Interviewer: A tryptophan stands out at this site, on a helix among greasy side chains with acidic ones nearby. It belongs to an ESAT-6-like protein from Pauljensenia hongkongensis.

The target is MAGMEVGAGAFDFAISTVNGSSDNLTRNLNAIRGVIEGARGIWKGAAAATFQQLMTEWDQDVNNTIKALTEYVDKLNDMKRGYASTEEEAASRLKRTTSAGDYSGSF

The starting minibinder is SMLEELREAARKMGRERFRKIVDAMIDRFIPNPRLRRLSKKFAAESDEDGLALMALLVLKGSLSEEEARRRLDYIKRQA

Predicted starting complex, target first:
């Protein structure tokens, strides 16, 4: 019980932290898109072309990072499920062993 | 708005001084080397208004609202 709570809590904390980072990136992405809307006076000349390229690549970079964080969360969830399953199996084995040992005198 | 505050700071400092601040922000807050290069290219092609826009992009794109406000207040003190 204590081991499962500590293990599950550690995975839950890591997952919460990564999801928090993903949420922050999403907010920043929306803010970047707002900057584009406010930049109407810059959309002329060479600076406008470079700005457009920068914004396109920045948007792509943030989206790729969010995707990587999502995949990482999926892996953390897989590890959490494997950890919980392993502890349940160990607890079952201990319960069977304890019961067998406690009752071995019947034979 | 943050953009108007940045434009005011850029005007008070002049393009050369404000550009150095923008370059430092790009180096500090944009970890992706390709984005840093494009950001510096945009800054090099920009007047004071474009530099204010680049600073706004770093503040909004890289920082929390609280961190962005603290950084903006610092920039204003340099002006």
């Amino acid at each position: 019980m204590a081991g499962m709570e500590v293990g599950a809590g550690a995975f839950d904390f890591a997952i919460s932290t990564v999801n928090g980072s993903s949420d922050n990136l999403t907010r920043n992405l929306n803010a970047i898109r707002g900057v584009i809307e406010g930049a109407r006076g810059i959309w002329k000349g060479a600076a406008a072309a470079t700005f457009q390229q920068l914004m396109t690549e920045w948007d792509q970079d943030v989206n790729n990072t969010i995707k990587a964080l999502t995949e990482y969360v999926d892996k953390l969830n897989d590890m959490k499920r494997g950890y919980a399953s392993t502890e349940e199996e160990a607890a079952s084995r201990l319960k069977r062993t304890t019961s067998a040992g406690d009752y071995s005198g019947s034979f | 708005s943050m953009l108007e505050e940045l434009r005011e700071a850029a005007r008070k400092m002049g393009r050369e001084r404000f550009r150095k601040i923008v370059d430092a922000m790009i180096d500090r807050f944009i970890p992706n080397p390709r984005l840093r290069r494009l950001s510096k290219k945009f800054a090099a092609e920009s007047d004071e208004d474009g530099l204010a826009l680049m600073a706004l992009l770093v503040l909004k794109g890289s920082l929390s609202e609280e961190e962005a406000r603290r950084r903006l207040d610092y920039i204003k003190r340099q002006a």

How do they meet?

Designer: Mainly through binder helices 3 and 4, which cover that target tryptophan, Trp58, along with its neighbours Val35, Phe51 and Leu54. Every structure and outcome here is computed, and none is measured. Each step changes the best binder so far, the incumbent, and is compared with it.

Interviewer: What comes of leucine 38 to glutamate, aspartate 49 to serine, leucine 57 to phenylalanine and lysine 60 to arginine?

Designer: A large predicted loss, with no reliable placement on the target. Binder Leu38 lies against target Leu54 and Glu57, where another acid may be repelled, though the other changes could share the blame.

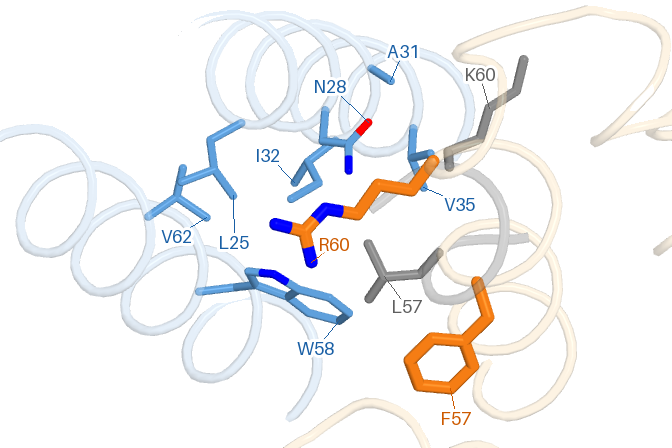
Leucine 57 to phenylalanine and lysine 60 to arginine on the incumbent's pose near target Val35 and Trp58, with old side chains gray, new ones orange and target residues blue. Here and below, any dashes link polar atoms that lie close in one sampled model; a bond that most other predictions lack is treated as absent in the text.

Interviewer: And serine 39 to glutamate, in helix 3?

Designer: It is predicted to be very damaging. The serine only grazes target Leu54, yet the variant finds no convincing pose. Perhaps a longer, charged side chain cannot fit beside that greasy surface.

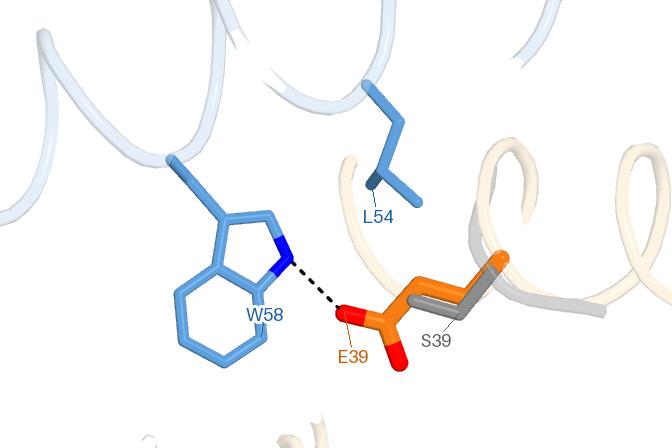
Serine 39 to glutamate, with target Leu54 and Trp58.

Interviewer: Leucine 57 to lysine, in helix 4?

Designer: The calculation strongly disfavors it. The leucine nestles among target Val35, Phe51, Met55 and Trp58, while the lysine variant has no dependable pose. Burying a charge without a partner is the likely cost.

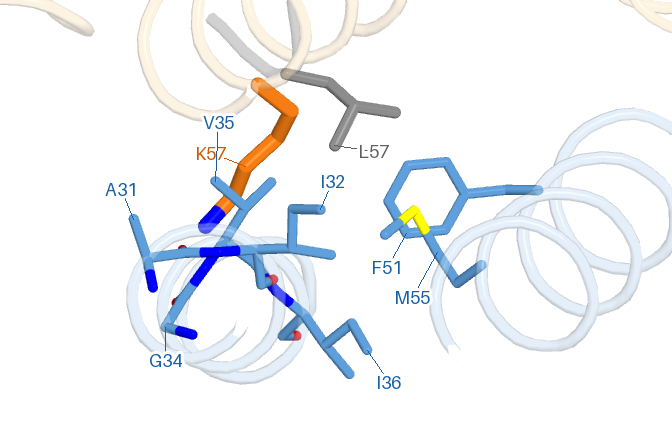
Leucine 57 to lysine on the incumbent's pose, with target Val35, Phe51 and Met55.

Interviewer: How does leucine 38 to phenylalanine fare?

Designer: It is predicted to weaken binding sharply. The ring still meets target Gln53, Leu54 and Glu57, but binder Leu35 loses target Asp61 and binder Glu45 loses target Ala46. Despite new contacts elsewhere, the bulk may disturb how helix 3 sits.

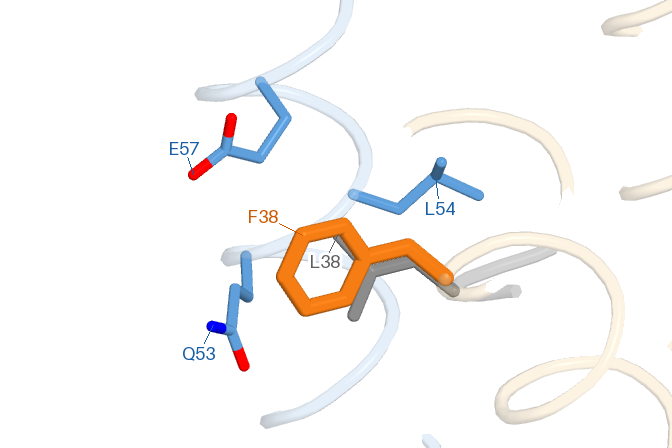
Leucine 38 to phenylalanine, with target Gln53, Leu54 and Glu57.

Interviewer: Take asparagine 32 to histidine, serine 39 to valine, serine 46 to methionine and glycine 61 to methionine.

Designer: Together they are predicted to be very harmful. The binder docks differently, giving up the hydrogen bonds from its Asn32 to target Asp61 and from its Gly61 backbone to target Asn28. The new Met61 lands on target Phe51 instead. No single cause can be separated.

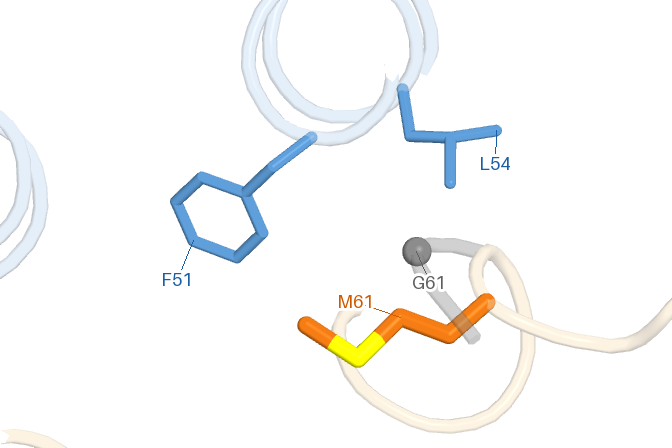
Glycine 61 to methionine, with the old binder laid onto the new pose beside target Phe51 and Leu54.

Interviewer: What about phenylalanine 42 to leucine, in helix 3?

Designer: That is predicted to be tolerated, with no clear gain, so the incumbent stays. Leucine keeps the ring's contacts with target Ala47, Thr50 and Phe51 and adds Trp43, while some packing elsewhere lapses. An aromatic ring seems dispensable here.

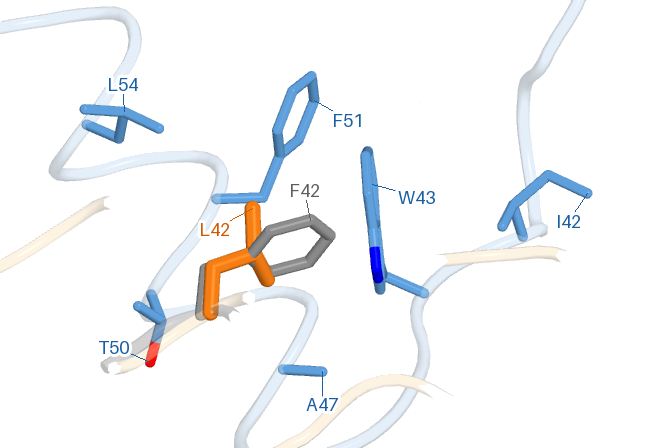
Phenylalanine 42 to leucine, with target Trp43, Ala47, Thr50 and Phe51.

Interviewer: Isoleucine 30 to leucine, phenylalanine 42 to isoleucine, glutamate 45 to aspartate and leucine 53 to lysine?

Designer: The predicted loss is large, and no trustworthy pose emerges. Binder Leu53 covers target Ala39 and Phe51, an unpromising home for a charge. The shorter aspartate may also miss the hydrogen bond that binder Glu45 makes to target Thr50.

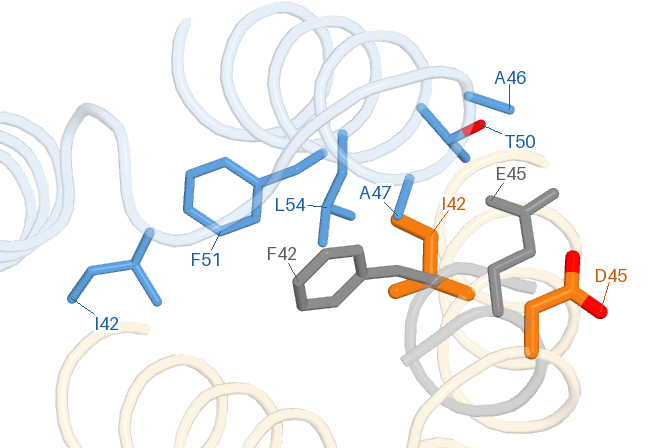
Phenylalanine 42 to isoleucine and glutamate 45 to aspartate, with target Ala46, Ala47, Thr50 and Phe51.

Interviewer: Consider alanine 9 to isoleucine, asparagine 32 to aspartate, arginine 34 to lysine and leucine 51 to valine.

Designer: The set is predicted to be harmless but no better, and is not kept. Binder Lys34 preserves the salt bridge to target Glu57. In the binder's loop, Asp32 trades a hydrogen bond to target Asp61 for a nearby like charge, with no evident net penalty. The other positions have no steady hold on the target.

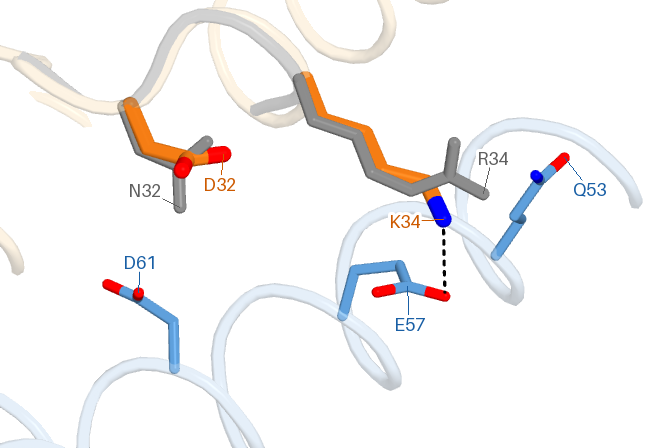
Arginine 34 to lysine and asparagine 32 to aspartate, with target Glu57 and Asp61.

Interviewer: Isoleucine 30 to methionine, leucine 53 to isoleucine, valine 58 to phenylalanine and lysine 60 to alanine?

Designer: These are strongly disfavored by the calculation. The pose shifts: binder position 53 leaves target Ala39 and Phe51 for Trp43, and position 60 leaves Ala31 and Val35 for Asn28 and Ile32. Staying hydrophobic may not suffice when shapes change.

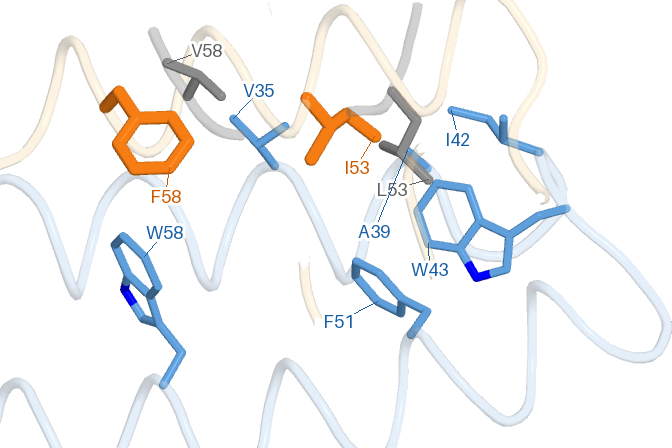
Leucine 53 to isoleucine and valine 58 to phenylalanine, with target Trp43, Phe51 and Trp58.

Interviewer: What does lysine 41 to serine do in helix 3?

Designer: It is predicted to weaken binding greatly. The lysine rests on target Thr50, which serine scarcely reaches, and binder Gly61 loses its bond to target Asn28. Lysine's long carbon stem probably provides useful packing.

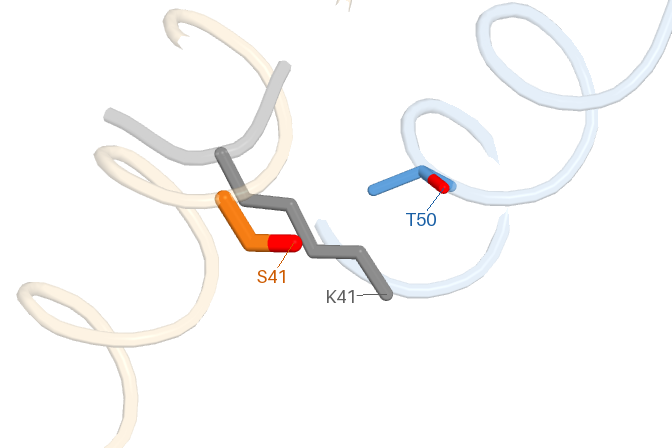
Lysine 41 to serine, with target Thr50.

Interviewer: Leucine 35 to histidine, leucine 38 to isoleucine, lysine 41 to methionine and glycine 50 to serine?

Designer: The combination is predicted to be severely damaging, leaving the placement uncertain. Binder Leu35 spans target Glu57, Trp58 and Asp61, and a polar ring may fit there poorly, but the changes cannot be judged separately.

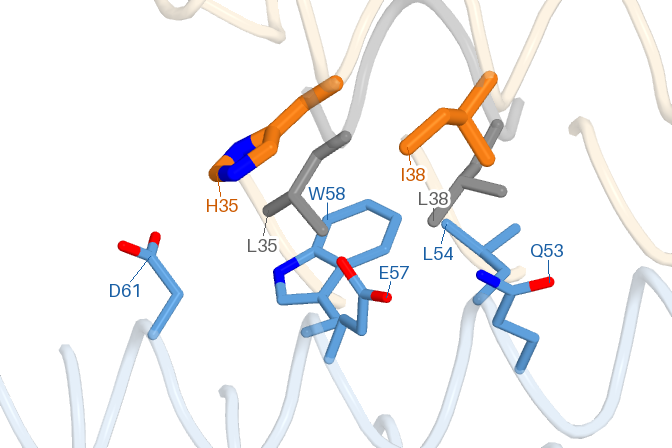
Leucine 35 to histidine and leucine 38 to isoleucine on the incumbent's pose, with target Leu54, Glu57 and Trp58.

Interviewer: Then leucine 38 to alanine, leucine 53 to methionine, valine 58 to isoleucine and leucine 63 to glutamate?

Designer: They bring a heavy predicted loss, without a credible pose. Alanine would remove most of the side chain covering target Leu54, which is one plausible contributor.

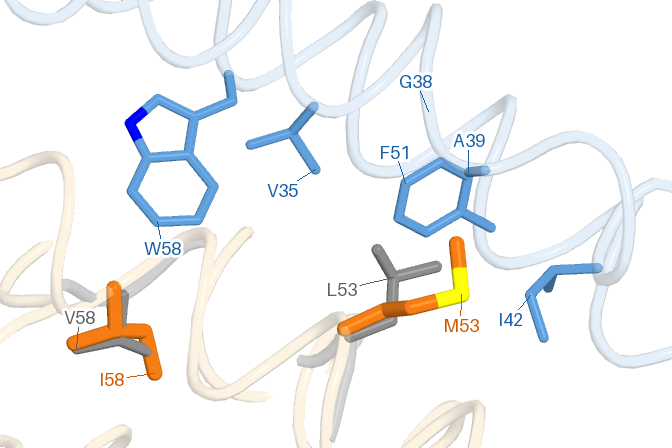
Leucine 53 to methionine and valine 58 to isoleucine on the incumbent's pose, with target Ala39, Phe51 and Trp58.

Interviewer: How about leucine 57 to valine?

Designer: It is predicted to strengthen binding, and becomes the incumbent. Valine gives up target Val35 but keeps Phe51, Met55 and Trp58. The contacts alone don't explain the gain; perhaps a compact hydrophobic group seats more comfortably.

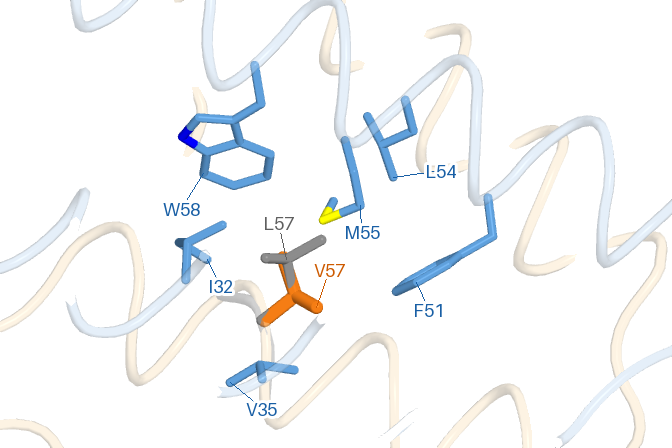
Leucine 57 to valine, with target Val35, Phe51, Met55 and Trp58.

Interviewer: Methionine 25 to leucine, aspartate 47 to glycine, valine 57 to leucine and arginine 71 to methionine?

Designer: That set is predicted to be very harmful. The restored binder Leu57 meets target Ile32 but loses Phe51, and binder Lys60 loses target Val35. This fits a preference for valine, though the other changes, which have little contact with the target, could affect the binder's fold.

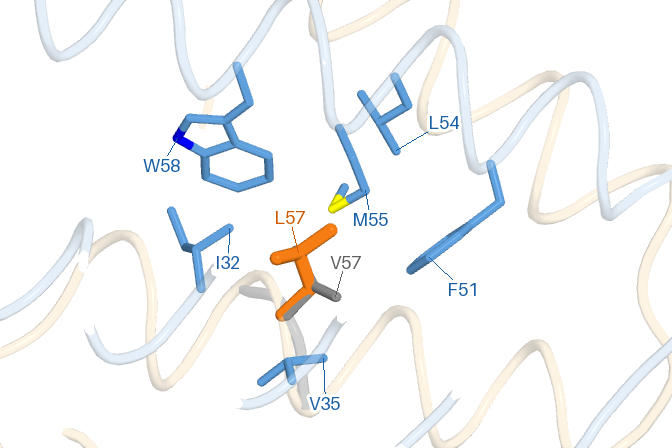
Valine 57 to leucine, with target Ile32, Phe51, Met55 and Trp58.

Interviewer: Leucine 35 to glutamine, lysine 41 to leucine, glycine 50 to glutamate and leucine 53 to valine?

Designer: The calculation disfavors them heavily and settles on no firm pose. Binder Lys41 hydrogen-bonds to target Thr50 in the incumbent, which a leucine side chain cannot do. Packing on target Trp58 and Phe51 may suffer too.

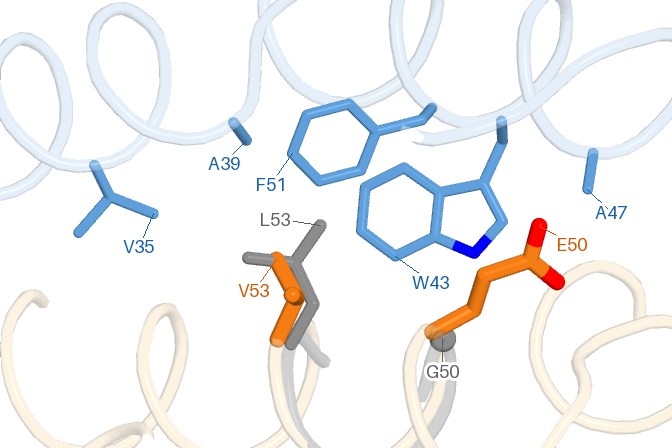
Leucine 53 to valine and glycine 50 to glutamate on the incumbent's pose, with target Ala39, Trp43 and Phe51.

Interviewer: Asparagine 32 to glutamate, leucine 35 to methionine, leucine 38 to methionine and aspartate 49 to asparagine?

Designer: Binding is predicted to weaken drastically, with no secure pose. Flexible methionines may cover target Leu54 and Trp58 less well than leucines. The acid near target Asp61 is a doubtful culprit, since aspartate there was tolerated in another combination.

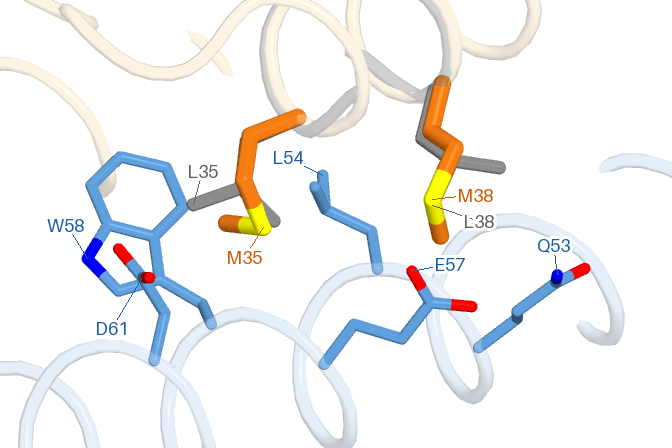
Leucine 35 to methionine and leucine 38 to methionine on the incumbent's pose, with target Leu54, Glu57 and Trp58.

Interviewer: Arginine 7 to alanine, isoleucine 30 to leucine, glycine 50 to glutamine and serine 62 to threonine?

Designer: This is predicted to be advantageous, and all are carried forward alongside Val57. In helix 4, Gln50 hydrogen-bonds to the backbone of target Lys44, where glycine only brushed Trp43. Binder Thr62 now rests against target Trp58, Leu30 maintains its contact there, and Ala7 has no steady partner. The added bond and packing may both help, but neither is isolated.

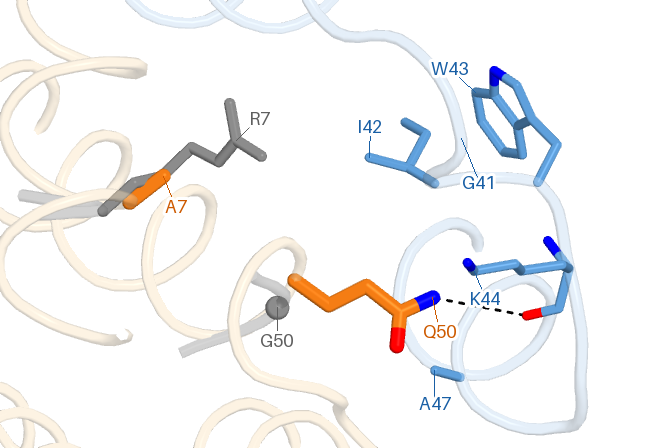
Glycine 50 to glutamine and arginine 7 to alanine, with target Ile42, Trp43 and Lys44.

Interviewer: Serine 46 to alanine, in the loop after helix 3?

Designer: It is predicted to be harmless, and the incumbent stands. Either residue just skims target Ala47, so the hydroxyl appears to contribute little.

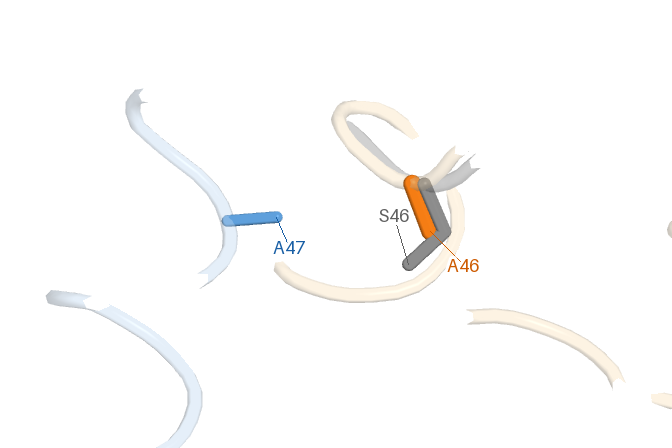
Serine 46 to alanine, with target Ala47.

Interviewer: Leucine 35 to alanine, lysine 41 to arginine, phenylalanine 42 to tyrosine and leucine 56 to isoleucine?

Designer: A large loss is predicted. Binder Arg41, Tyr42 and Ile56 keep their predecessors' partners, whereas Ala35 lets go of target Glu57, Trp58 and Asp61. That missing packing is the likeliest cause, though unproven.

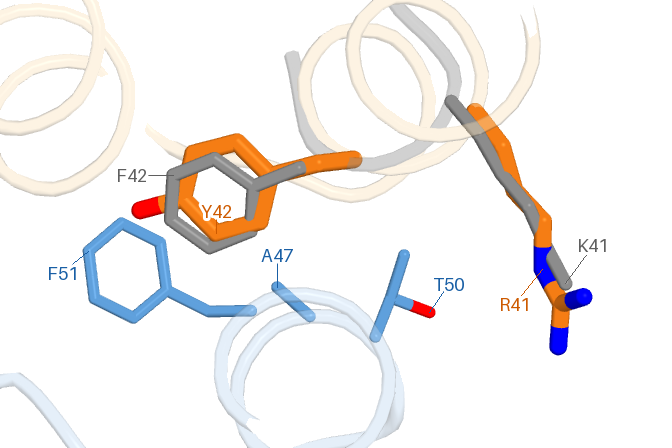
Phenylalanine 42 to tyrosine and lysine 41 to arginine, with target Ala47, Thr50 and Phe51.

Interviewer: Which design comes out best overall?

Designer: The one combining Ala7, Leu30, Gln50, Val57 and Thr62, predicted to bind better than the start and with a confidently modelled interface: SMLEELAEAARKMGRERFRKIVDAMIDRFLPNPRLRRLSKKFAAESDEDQLALMALVVLKGTLSEEEARRRLDYIKRQA

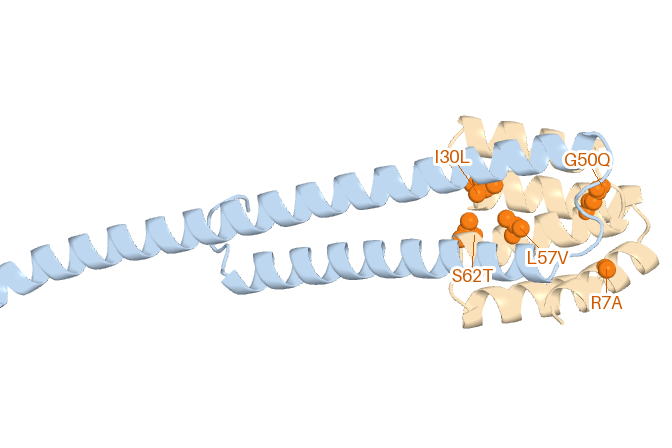
The final complex, with the target pale blue, the binder pale orange and side chains that differ from the start as orange spheres.

Interviewer: So what does this target want from a binder?

Designer: The predictions favor a closely fitted hydrophobic centre. Binder position 57 does best with valine against target Phe51 and Trp58. Leucines at binder positions 35, 38 and 53 cover target Trp58, Leu54 and Phe51, although only 38 is probed alone. Position 42 accepts phenylalanine or leucine.

Around that centre, they favor a long lysine at binder position 41 against target Thr50, and accept either basic residue tried at 34 opposite target Glu57. Binder Gln50, reaching the target's loop backbone, and Leu30 and Thr62, beside target Trp58, are favored as part of a group. They argue against lysine at binder position 57, glutamate at 39, an aromatic ring at 38 and shortening 41 to serine.